Student: How does a nanobody grip a mostly helical surface of leucines, alanines and glycines, with only a few polar side chains to pair with? The target is a DUF3572 domain-containing protein from Erythrobacteraceae, possibly just one domain of it.

Target: MLFSLVTCGYLTIRNQGKDSVYVASEQAGALALAALGWILSDERRAQRFLDLTGLSPDGLRAAIGEASTHRAVFEFLESHEPDLIAAAEAQGVPPETLIRAGQELSR

Starting nanobody: QVQLQESGGGLVQPGGSLRLSCAASGSTSGVLYMGWYRQPPGKQREWVATIVSEGLKFYADSVKGRFAISRDNAKNTVYLQMNDLKPEDTAVYYCNAVGLSGMSWGQGTQVTVSS

The two are predicted to dock like this:
């Protein structure tokens, strides 16, 4: 799997029958947190994210490291293409990179 | 609003080390995580490392094993310890903080790795 600007320089470790999911998952988490920063930069968008996930502000802080939270970031963006495009542009990556990151966290 | 001040950049030889600091001030209670990005000459800004807590840190592959991100909660300061520096690490390094009110950035500190 090829990496974006945010994932630039990631090296994968392959073994028989497995791709480097560990490296891809760490990169996907970093991409999710960058995209979450974009989500949180607009008050209405941030509130919609919290509403859809059922998280309070303190709940988000407590769950920030969980894969389910990172997955929810990508699901939020993929449900509205203009947001996906804007979040990707804010990170300097193609939207396909965010889609792949979400797919990696869903494996 | 969170204000970020980077320091610790400079000129260093290949193989050398530097420690960058990012002091956060203002409304820091809303900060969720902090990180470092860098912009090499003529290139776009790229992610380097992120710290959520001392037990949850992320690194770009190009720096993993050489760089270490850490946090001093008493000083509201995040550090980037950069070891085994290489010419390709030459860049302006930016600290950022992400919180419920969005993202904040520092003004950057120059790191130059040259023989």
């Amino acid at each position: 799997m090829l990496f974006s600007l945010v994932t630039c320089g990631y090296l994968t470790i392959r073994n028989q029958g497995k791709d480097s999911v560990y490296v891809a998952s760490e990169q996907a988490g970093a991409l999710a947190l960058a995209a979450l920063g974009w989500i949180l930069s607009d008050e209405r968008r941030a509130q919609r994210f919290l509403d859809l996930t059922g998280l309070s502000p303190d709940g988000l802080r407590a769950a920030i490291g969980e894969a389910s939270t990172h997955r929810a970031v990508f699901e939020f963006l993929e449900s509205h293409e203009p947001d996906l495009i804007a979040a990707a542009e804010a990170q300097g990556v193609p939207p396909e990179t965010l889609i792949r990151a979400g797919q990696e966290l869903s494996r | 609003q969170v204000q970020l001040q980077e320091s610790g950049g400079g000129l260093v030889q290949p193989g050398g080390s530097l420690r960058l600091s990012c002091a956060a001030s203002g409304s820091t209670s809303g900060v969720l995580y902090m990180g470092w990005y860098r912009q090499p000459p003529g290139k776009q800004r790229e992610w380097v490392a992120t710290i959520v807590s001392e037990g949850l840190k992320f690194y770009a592959d190009s720096v993993k094993g050489r760089f270490a991100i850490s946090r001093d909660n008493a000083k509201n300061t995040v550090y980037l310890q950069m070891n085994d520096l290489k010419p390709e690490d030459t860049a302006v390094y930016y600290c950022n903080a992400v919180g419920l009110s969005g993202m904040s950035w520092g003004q950057g500190t120059q790191v130059t790795v040259s023989s």

Tutor: Such a surface offers mainly nonpolar packing, plus some accessible backbone. All structures and binding outcomes here are computational predictions, not experimental measurements. Numbering runs sequentially along each chain, without an antibody scheme.

Initially, the binder's CDR1 hydrogen-bonds to target Arg61 and, through Tyr33, to the backbone of target Leu33 and Gly37. CDR2 lies against target Glu26, Ala30, Leu33 and Gly65, and CDR3 meets Gly37, Leu40 and Pro57. Framework Lys64 forms a salt bridge with target Glu26. Each step mutates the working design, the best so far, and is compared with it.

Student: What does V98L+S101E do in CDR3?

Tutor: It ranks better and becomes the working design. Binder Val98 touches only target Gly37, whereas the longer leucine also reaches Leu36 and Leu40. Position 101 just grazes Leu40 either way. The pose shifts, costing binder Val31 its backbone hydrogen bond to Arg61, and Tyr33 its bond to Gly37 and its packing against Ile64. Wider nonpolar contact may outweigh those losses, but neither mutation is tested alone.

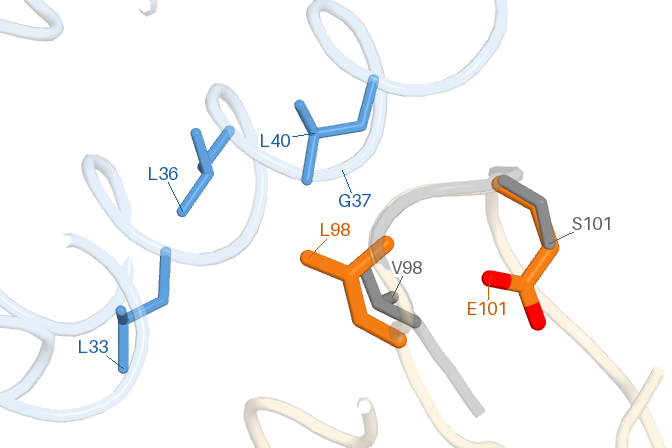
V98L+S101E near target Leu33, Leu36, Gly37 and Leu40, with old side chains gray, new ones orange and target residues blue. Here and below, any dashes link polar atoms that lie close in one sampled model; some don't hold up in repeat predictions, and the text doesn't count them.

Student: And F58K in CDR2?

Tutor: Predicted affinity falls sharply. Binder Phe58 covers target Glu26, Gly29, Ala30 and Leu33, while lysine only brushes Glu26, despite their opposite charges. The pose moves, letting binder Val31 bond to Arg61 again, Trp47 meet Gln27 and the Tyr59 backbone bond to Glu26. These gains apparently cannot replace a ring lying over small helix residues.

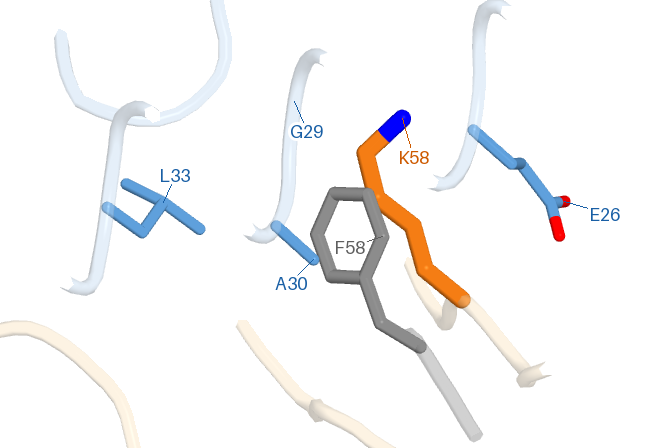
F58K beside target Glu26, Gly29, Ala30 and Leu33.

Student: How does L32Y fare in CDR1?

Tutor: It is inferior by the score. Binder Leu32 rests against target Arg61 and Ile64. Tyrosine keeps both, adds Leu40 and Leu60, and hydrogen-bonds to the Pro57 backbone. The contacts don't explain the decline, and they show that touching more is no guarantee of improvement.

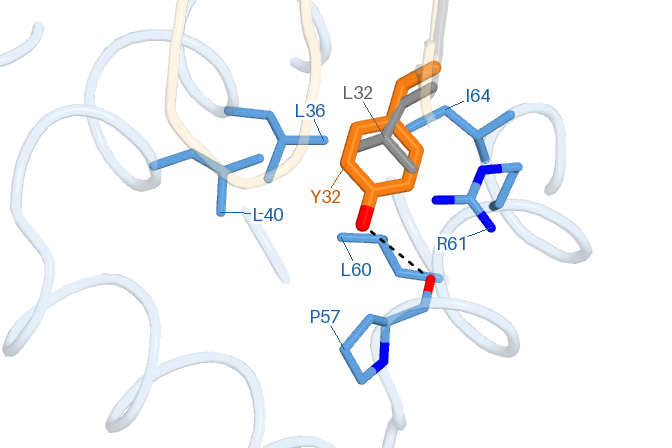
L32Y among target Leu40, Pro57, Leu60, Arg61 and Ile64.

Student: What about L100S in CDR3?

Tutor: This is expected to be a much weaker binder. Binder Leu100 leans on target Pro57, and with serine the model finds no reliable pose. A small polar side chain is probably a poor partner for proline's hydrocarbon ring.

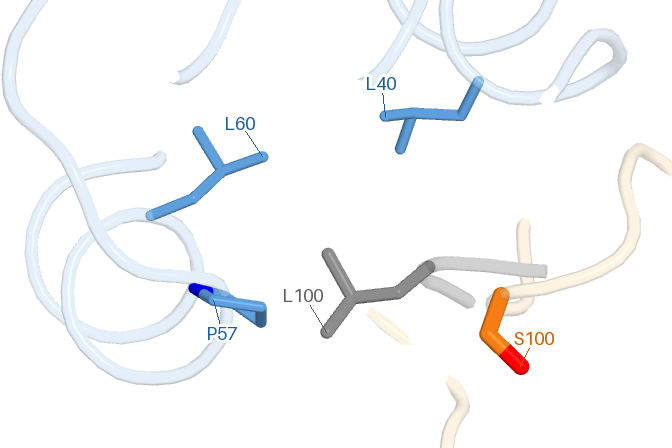
L100S near target Leu40, Pro57 and Leu60.

Student: And L100V, at the same position?

Tutor: It ranks far worse. Valine still meets target Pro57, as leucine does, so the contact partners alone don't account for this. It is a carbon shorter and may fill the space less well, which suggests that being nonpolar is not enough.

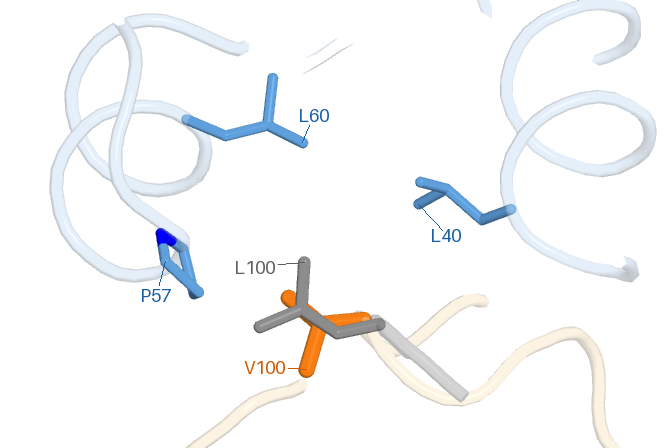
L100V facing target Leu40, Pro57 and Leu60.

Student: What happens with G99F, next door?

Tutor: Predicted affinity is essentially unchanged, and the working design keeps its glycine. Both residues merely skim target Leu40, so the ring seems to find nothing to grip or collide with.

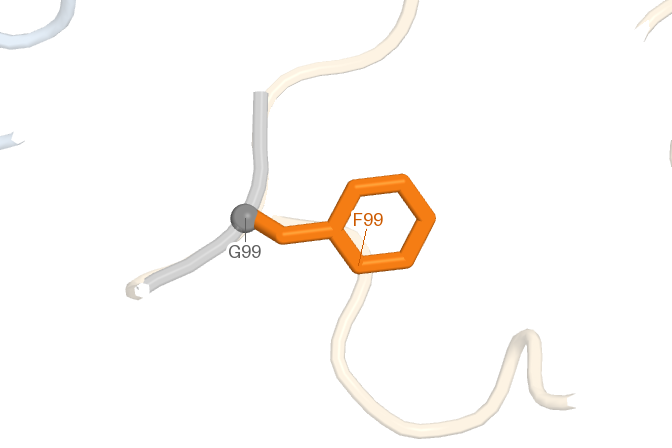
G99F, with no target residue close enough to be drawn.

Student: How about Y59N in CDR2?

Tutor: Predicted affinity falls. Binder Tyr59 has no consistent contact with the target, and asparagine scarcely reaches target Glu26. The interface offers no clear explanation, though tyrosine might support the nanobody's own structure.

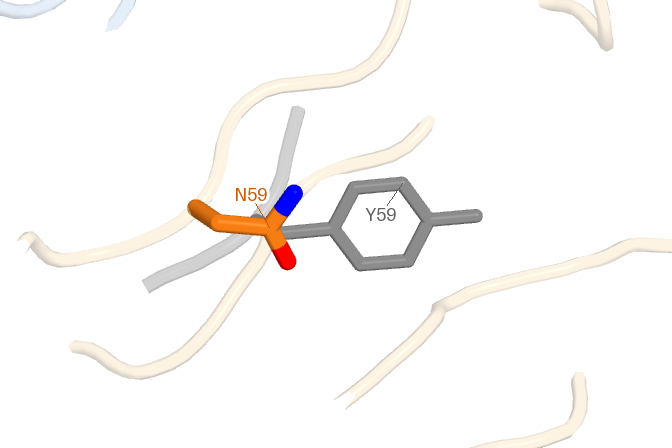
Y59N, with no target residue within drawing range.

Student: What does L100P do?

Tutor: The variant is far inferior by the score. Where binder Leu100 sits against target Pro57, proline leaves no dependable placement to inspect. It has little reach and restricts the backbone, and either could spoil the fit of CDR3.

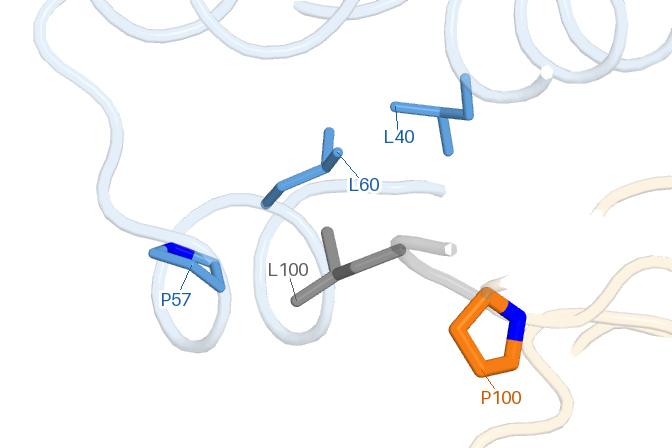
L100P near target Leu40, Pro57 and Leu60.

Student: And G99M?

Tutor: This is expected to be a stronger binder, and it becomes the working design. Methionine hardly touches target Leu40, just like glycine, but neighboring binder Leu100 now packs against that residue. The benefit may be indirect, through the loop's positioning. Since phenylalanine makes no difference here, simply replacing glycine with something bulky is not the explanation.

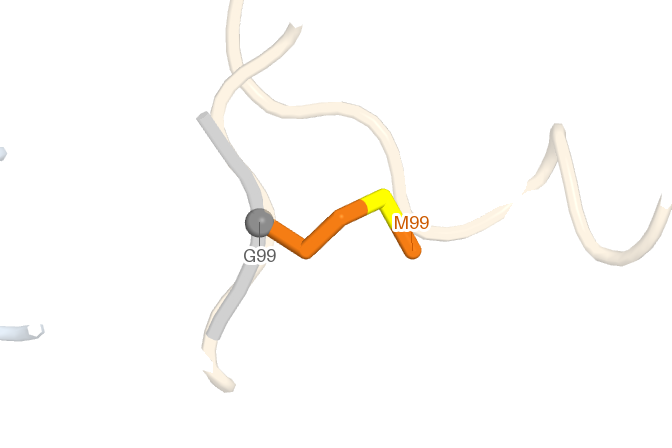
G99M, with no target residue near enough to appear.

Student: With Met99 in place, what does L100W do?

Tutor: Predicted affinity drops steeply. Binder Leu100 now nestles among target Leu40, Leu50 and Pro57. Tryptophan keeps those partners and adds Ala46, yet its large, rigid ring system plausibly fits awkwardly where an aliphatic chain sits comfortably.

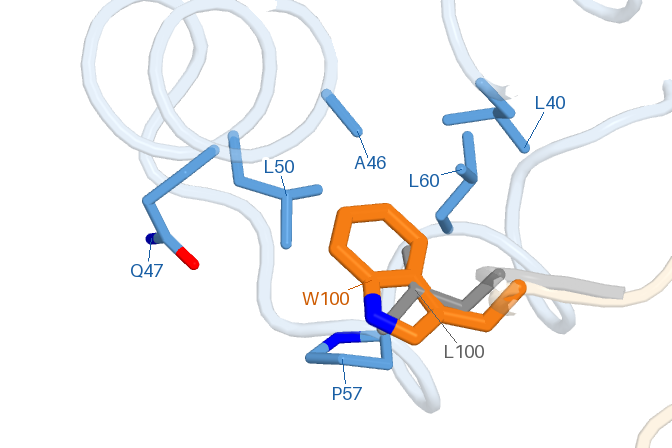
L100W among target Leu40, Ala46, Leu50 and Pro57.

Student: What about K57Y+E101K, across CDR2 and CDR3?

Tutor: The pair ranks worse. Before and after, binder position 57 only grazes target Glu26, and position 101 only grazes Leu40. Framework Asp61 gains a hydrogen bond to target Gln27. These contacts don't explain the loss. One mutation removes a charge and the other reverses one, but their effects cannot be separated.

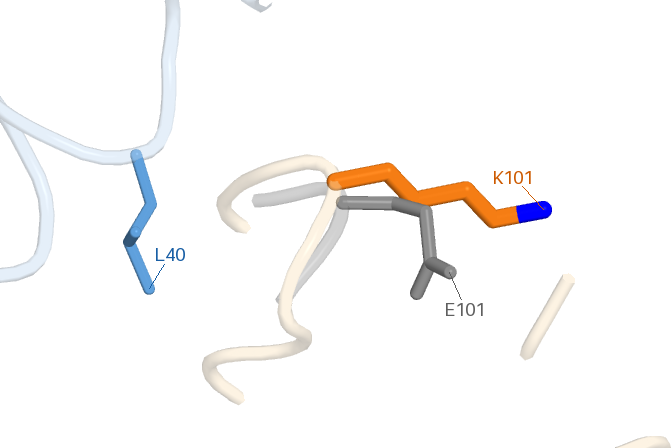
The E101K mutation beside target Leu40.

Student: How does G102R turn out?

Tutor: A much weaker binder is expected. Binder Gly102 lies just at the edge of target Leu40, and with arginine the complex has no trustworthy pose. The loop may need glycine's compactness or backbone freedom, and a long, charged side chain is an unlikely match for leucine.

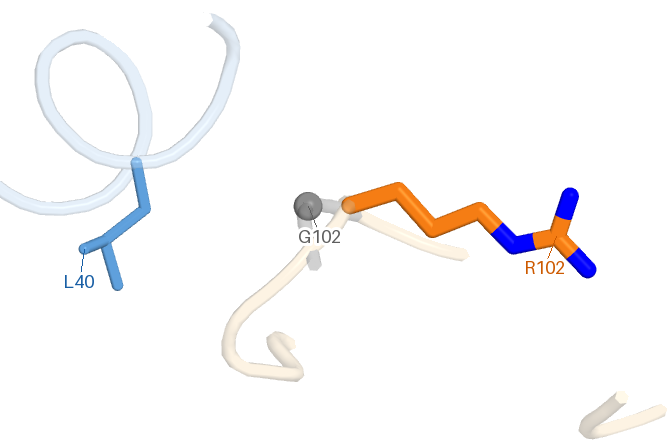
G102R next to target Leu40.

Student: And L100I?

Tutor: Predicted affinity rises, so Ile100 joins the working design. It has the same partners as leucine: target Leu40, Leu50 and Pro57. The two side chains are isomers, so branching nearer the backbone presumably gives a better fit with the same bulk, a subtlety the contacts don't resolve.

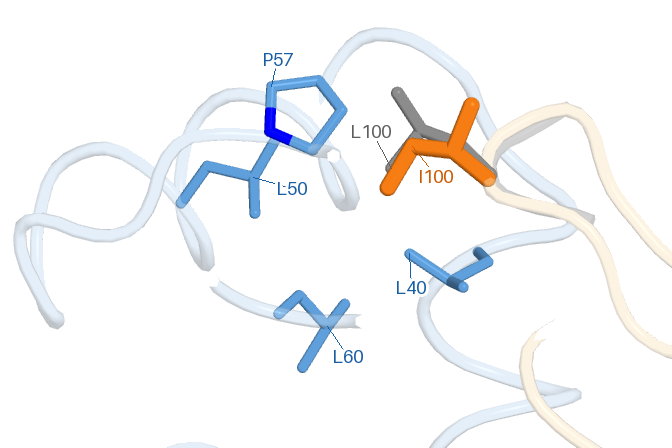
L100I among target Leu40, Leu50, Pro57 and Leu60.

Student: What does Y33N do in CDR1?

Tutor: It ranks far worse. Binder Tyr33 lies against target Leu33 and hydrogen-bonds to its backbone, whereas the asparagine variant cannot be placed with confidence. Asparagine can form hydrogen bonds too, but probably lacks the reach and the broad packing face.

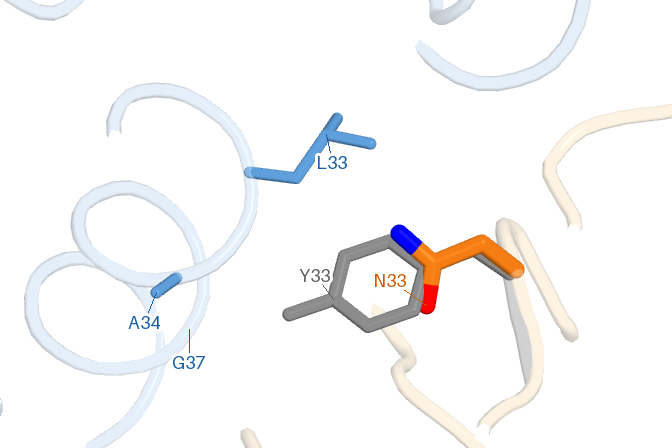
Y33N laid onto the earlier design's pose, near target Leu33, Ala34 and Gly37.

Student: What about Y33R+L56F?

Tutor: By the score, this is greatly inferior, and no reliable pose emerges. The mutations replace binder Tyr33, which bonds to target Leu33, and CDR2's Leu56, which rests on target Gly65. Losing tyrosine could be enough, given Y33N, but the effect of Phe56 remains unknown.

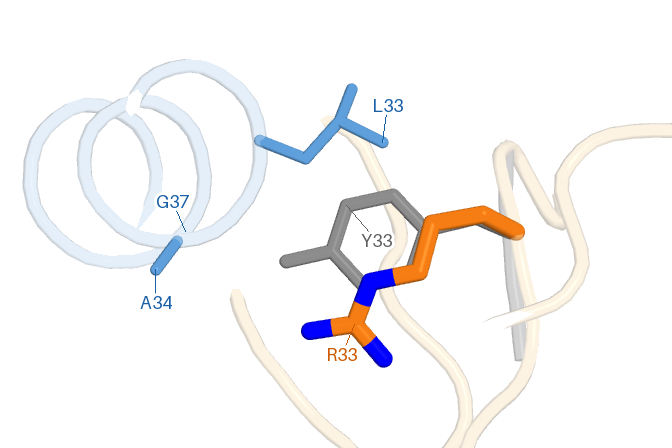
Y33R laid onto the earlier design's pose, beside target Leu33, Ala34 and Gly37.

Student: How does F58M compare with the working design?

Tutor: Predicted affinity falls. Methionine retains binder Phe58's contacts with target Glu26, Gly29, Ala30 and Leu33, consistent with a milder loss than lysine causes. A flat, rigid ring likely covers this stretch of helix better than a flexible chain.

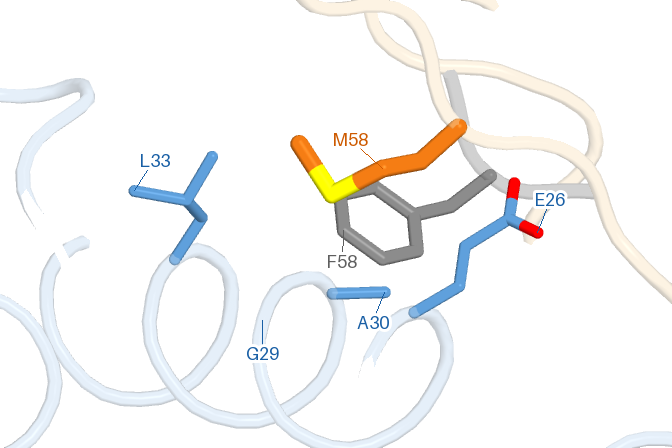
F58M against target Glu26, Gly29, Ala30 and Leu33.

Student: And Y33F+E101I?

Tutor: This is expected to be a far weaker binder, with no credible pose. Phenylalanine keeps the ring of binder Tyr33 but lacks the hydroxyl for bonding to target Leu33's backbone. That suggests the hydroxyl matters. However, Glu101, which only skims target Leu40, changes too and may share the blame.

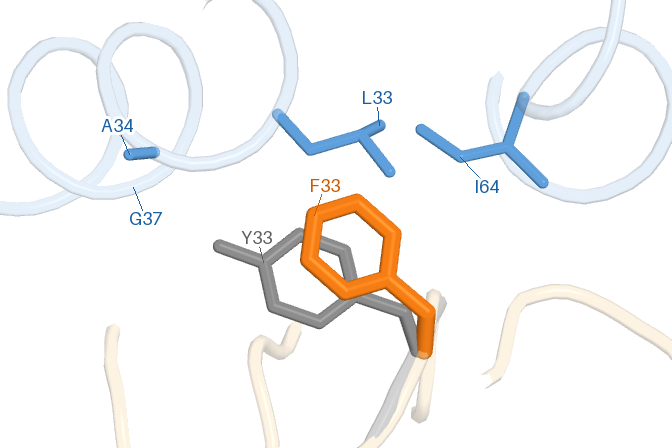
Y33F laid onto the earlier design's pose, near target Leu33, Ala34, Gly37 and Ile64.

Student: What happens with I100V?

Tutor: It ranks much worse. Binder Ile100 spans target Leu40, Leu50 and Pro57, while valine keeps only Pro57. Both branch close to the backbone, so branching alone is insufficient, and isoleucine's extra carbon seems necessary to reach the leucines.

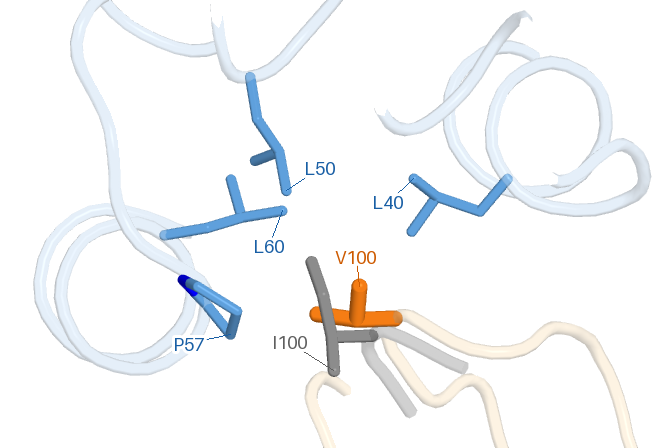
I100V facing target Leu40, Leu50, Pro57 and Leu60.

Student: What does L98F+G102D do?

Tutor: Predicted affinity falls a long way, and the pose becomes uncertain. Binder Leu98 fits against target Leu36, Gly37 and Leu40, with Gly102 at the fringe of Leu40. Phenylalanine might crowd the helix, or aspartate might disturb the loop as arginine seems to. This step cannot tell which.

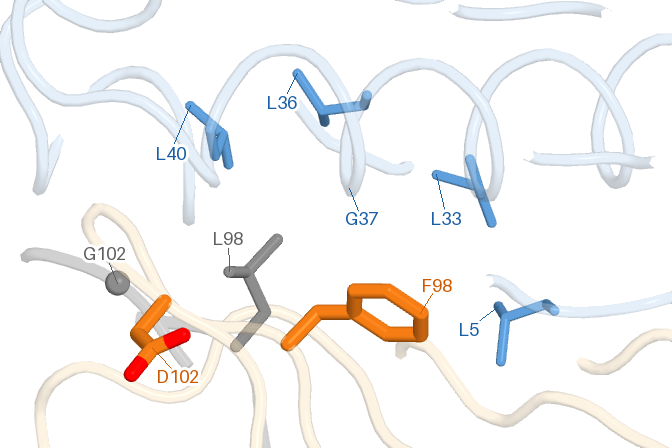
L98F+G102D near target Leu33, Leu36, Gly37 and Leu40.

Student: Which design comes out best overall?

Tutor: The one carrying V98L+G99M+L100I+S101E, all in CDR3. It ranks far better than the start, and its interface is predicted with confidence.

Final nanobody: QVQLQESGGGLVQPGGSLRLSCAASGSTSGVLYMGWYRQPPGKQREWVATIVSEGLKFYADSVKGRFAISRDNAKNTVYLQMNDLKPEDTAVYYCNALMIEGMSWGQGTQVTVSS

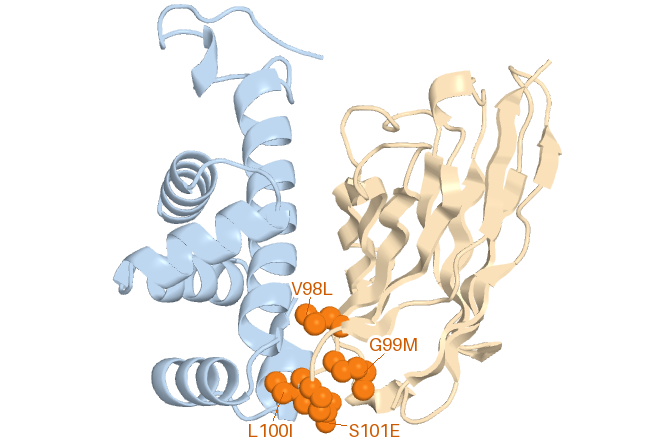
The whole final complex, with the target pale blue, the binder pale orange and the side chains that differ from the start as orange spheres.

Student: So what does this target want from a binder?

Tutor: The predictions favor closely fitted aliphatic side chains in CDR3. Binder position 100 does best with isoleucine, then leucine, against target Leu40, Leu50 and Pro57. Leu98 covers target Leu36, Gly37 and Leu40, though its benefit is seen only together with Glu101. Met99 appears to help indirectly.

They also favor aromatic residues along the target helix: Phe58 over Gly29, Ala30 and their neighbors, and Tyr33 both packing and hydrogen-bonding at target Leu33. Binder Leu32 is preferred to tyrosine beside target Leu60 and Arg61. Binder Ser29's backbone bond to Arg61, Trp47 on Ala30, Leu56 on Gly65 and Lys64's salt bridge with Glu26 complete the modelled interface, although none is probed alone.

The predictions argue against short, polar or oversized residues at binder position 100, flexible chains at 58, and giving up Tyr33, Tyr59 or Gly102. On this surface, they appear to reward the shape of a side chain more than the number of residues it touches.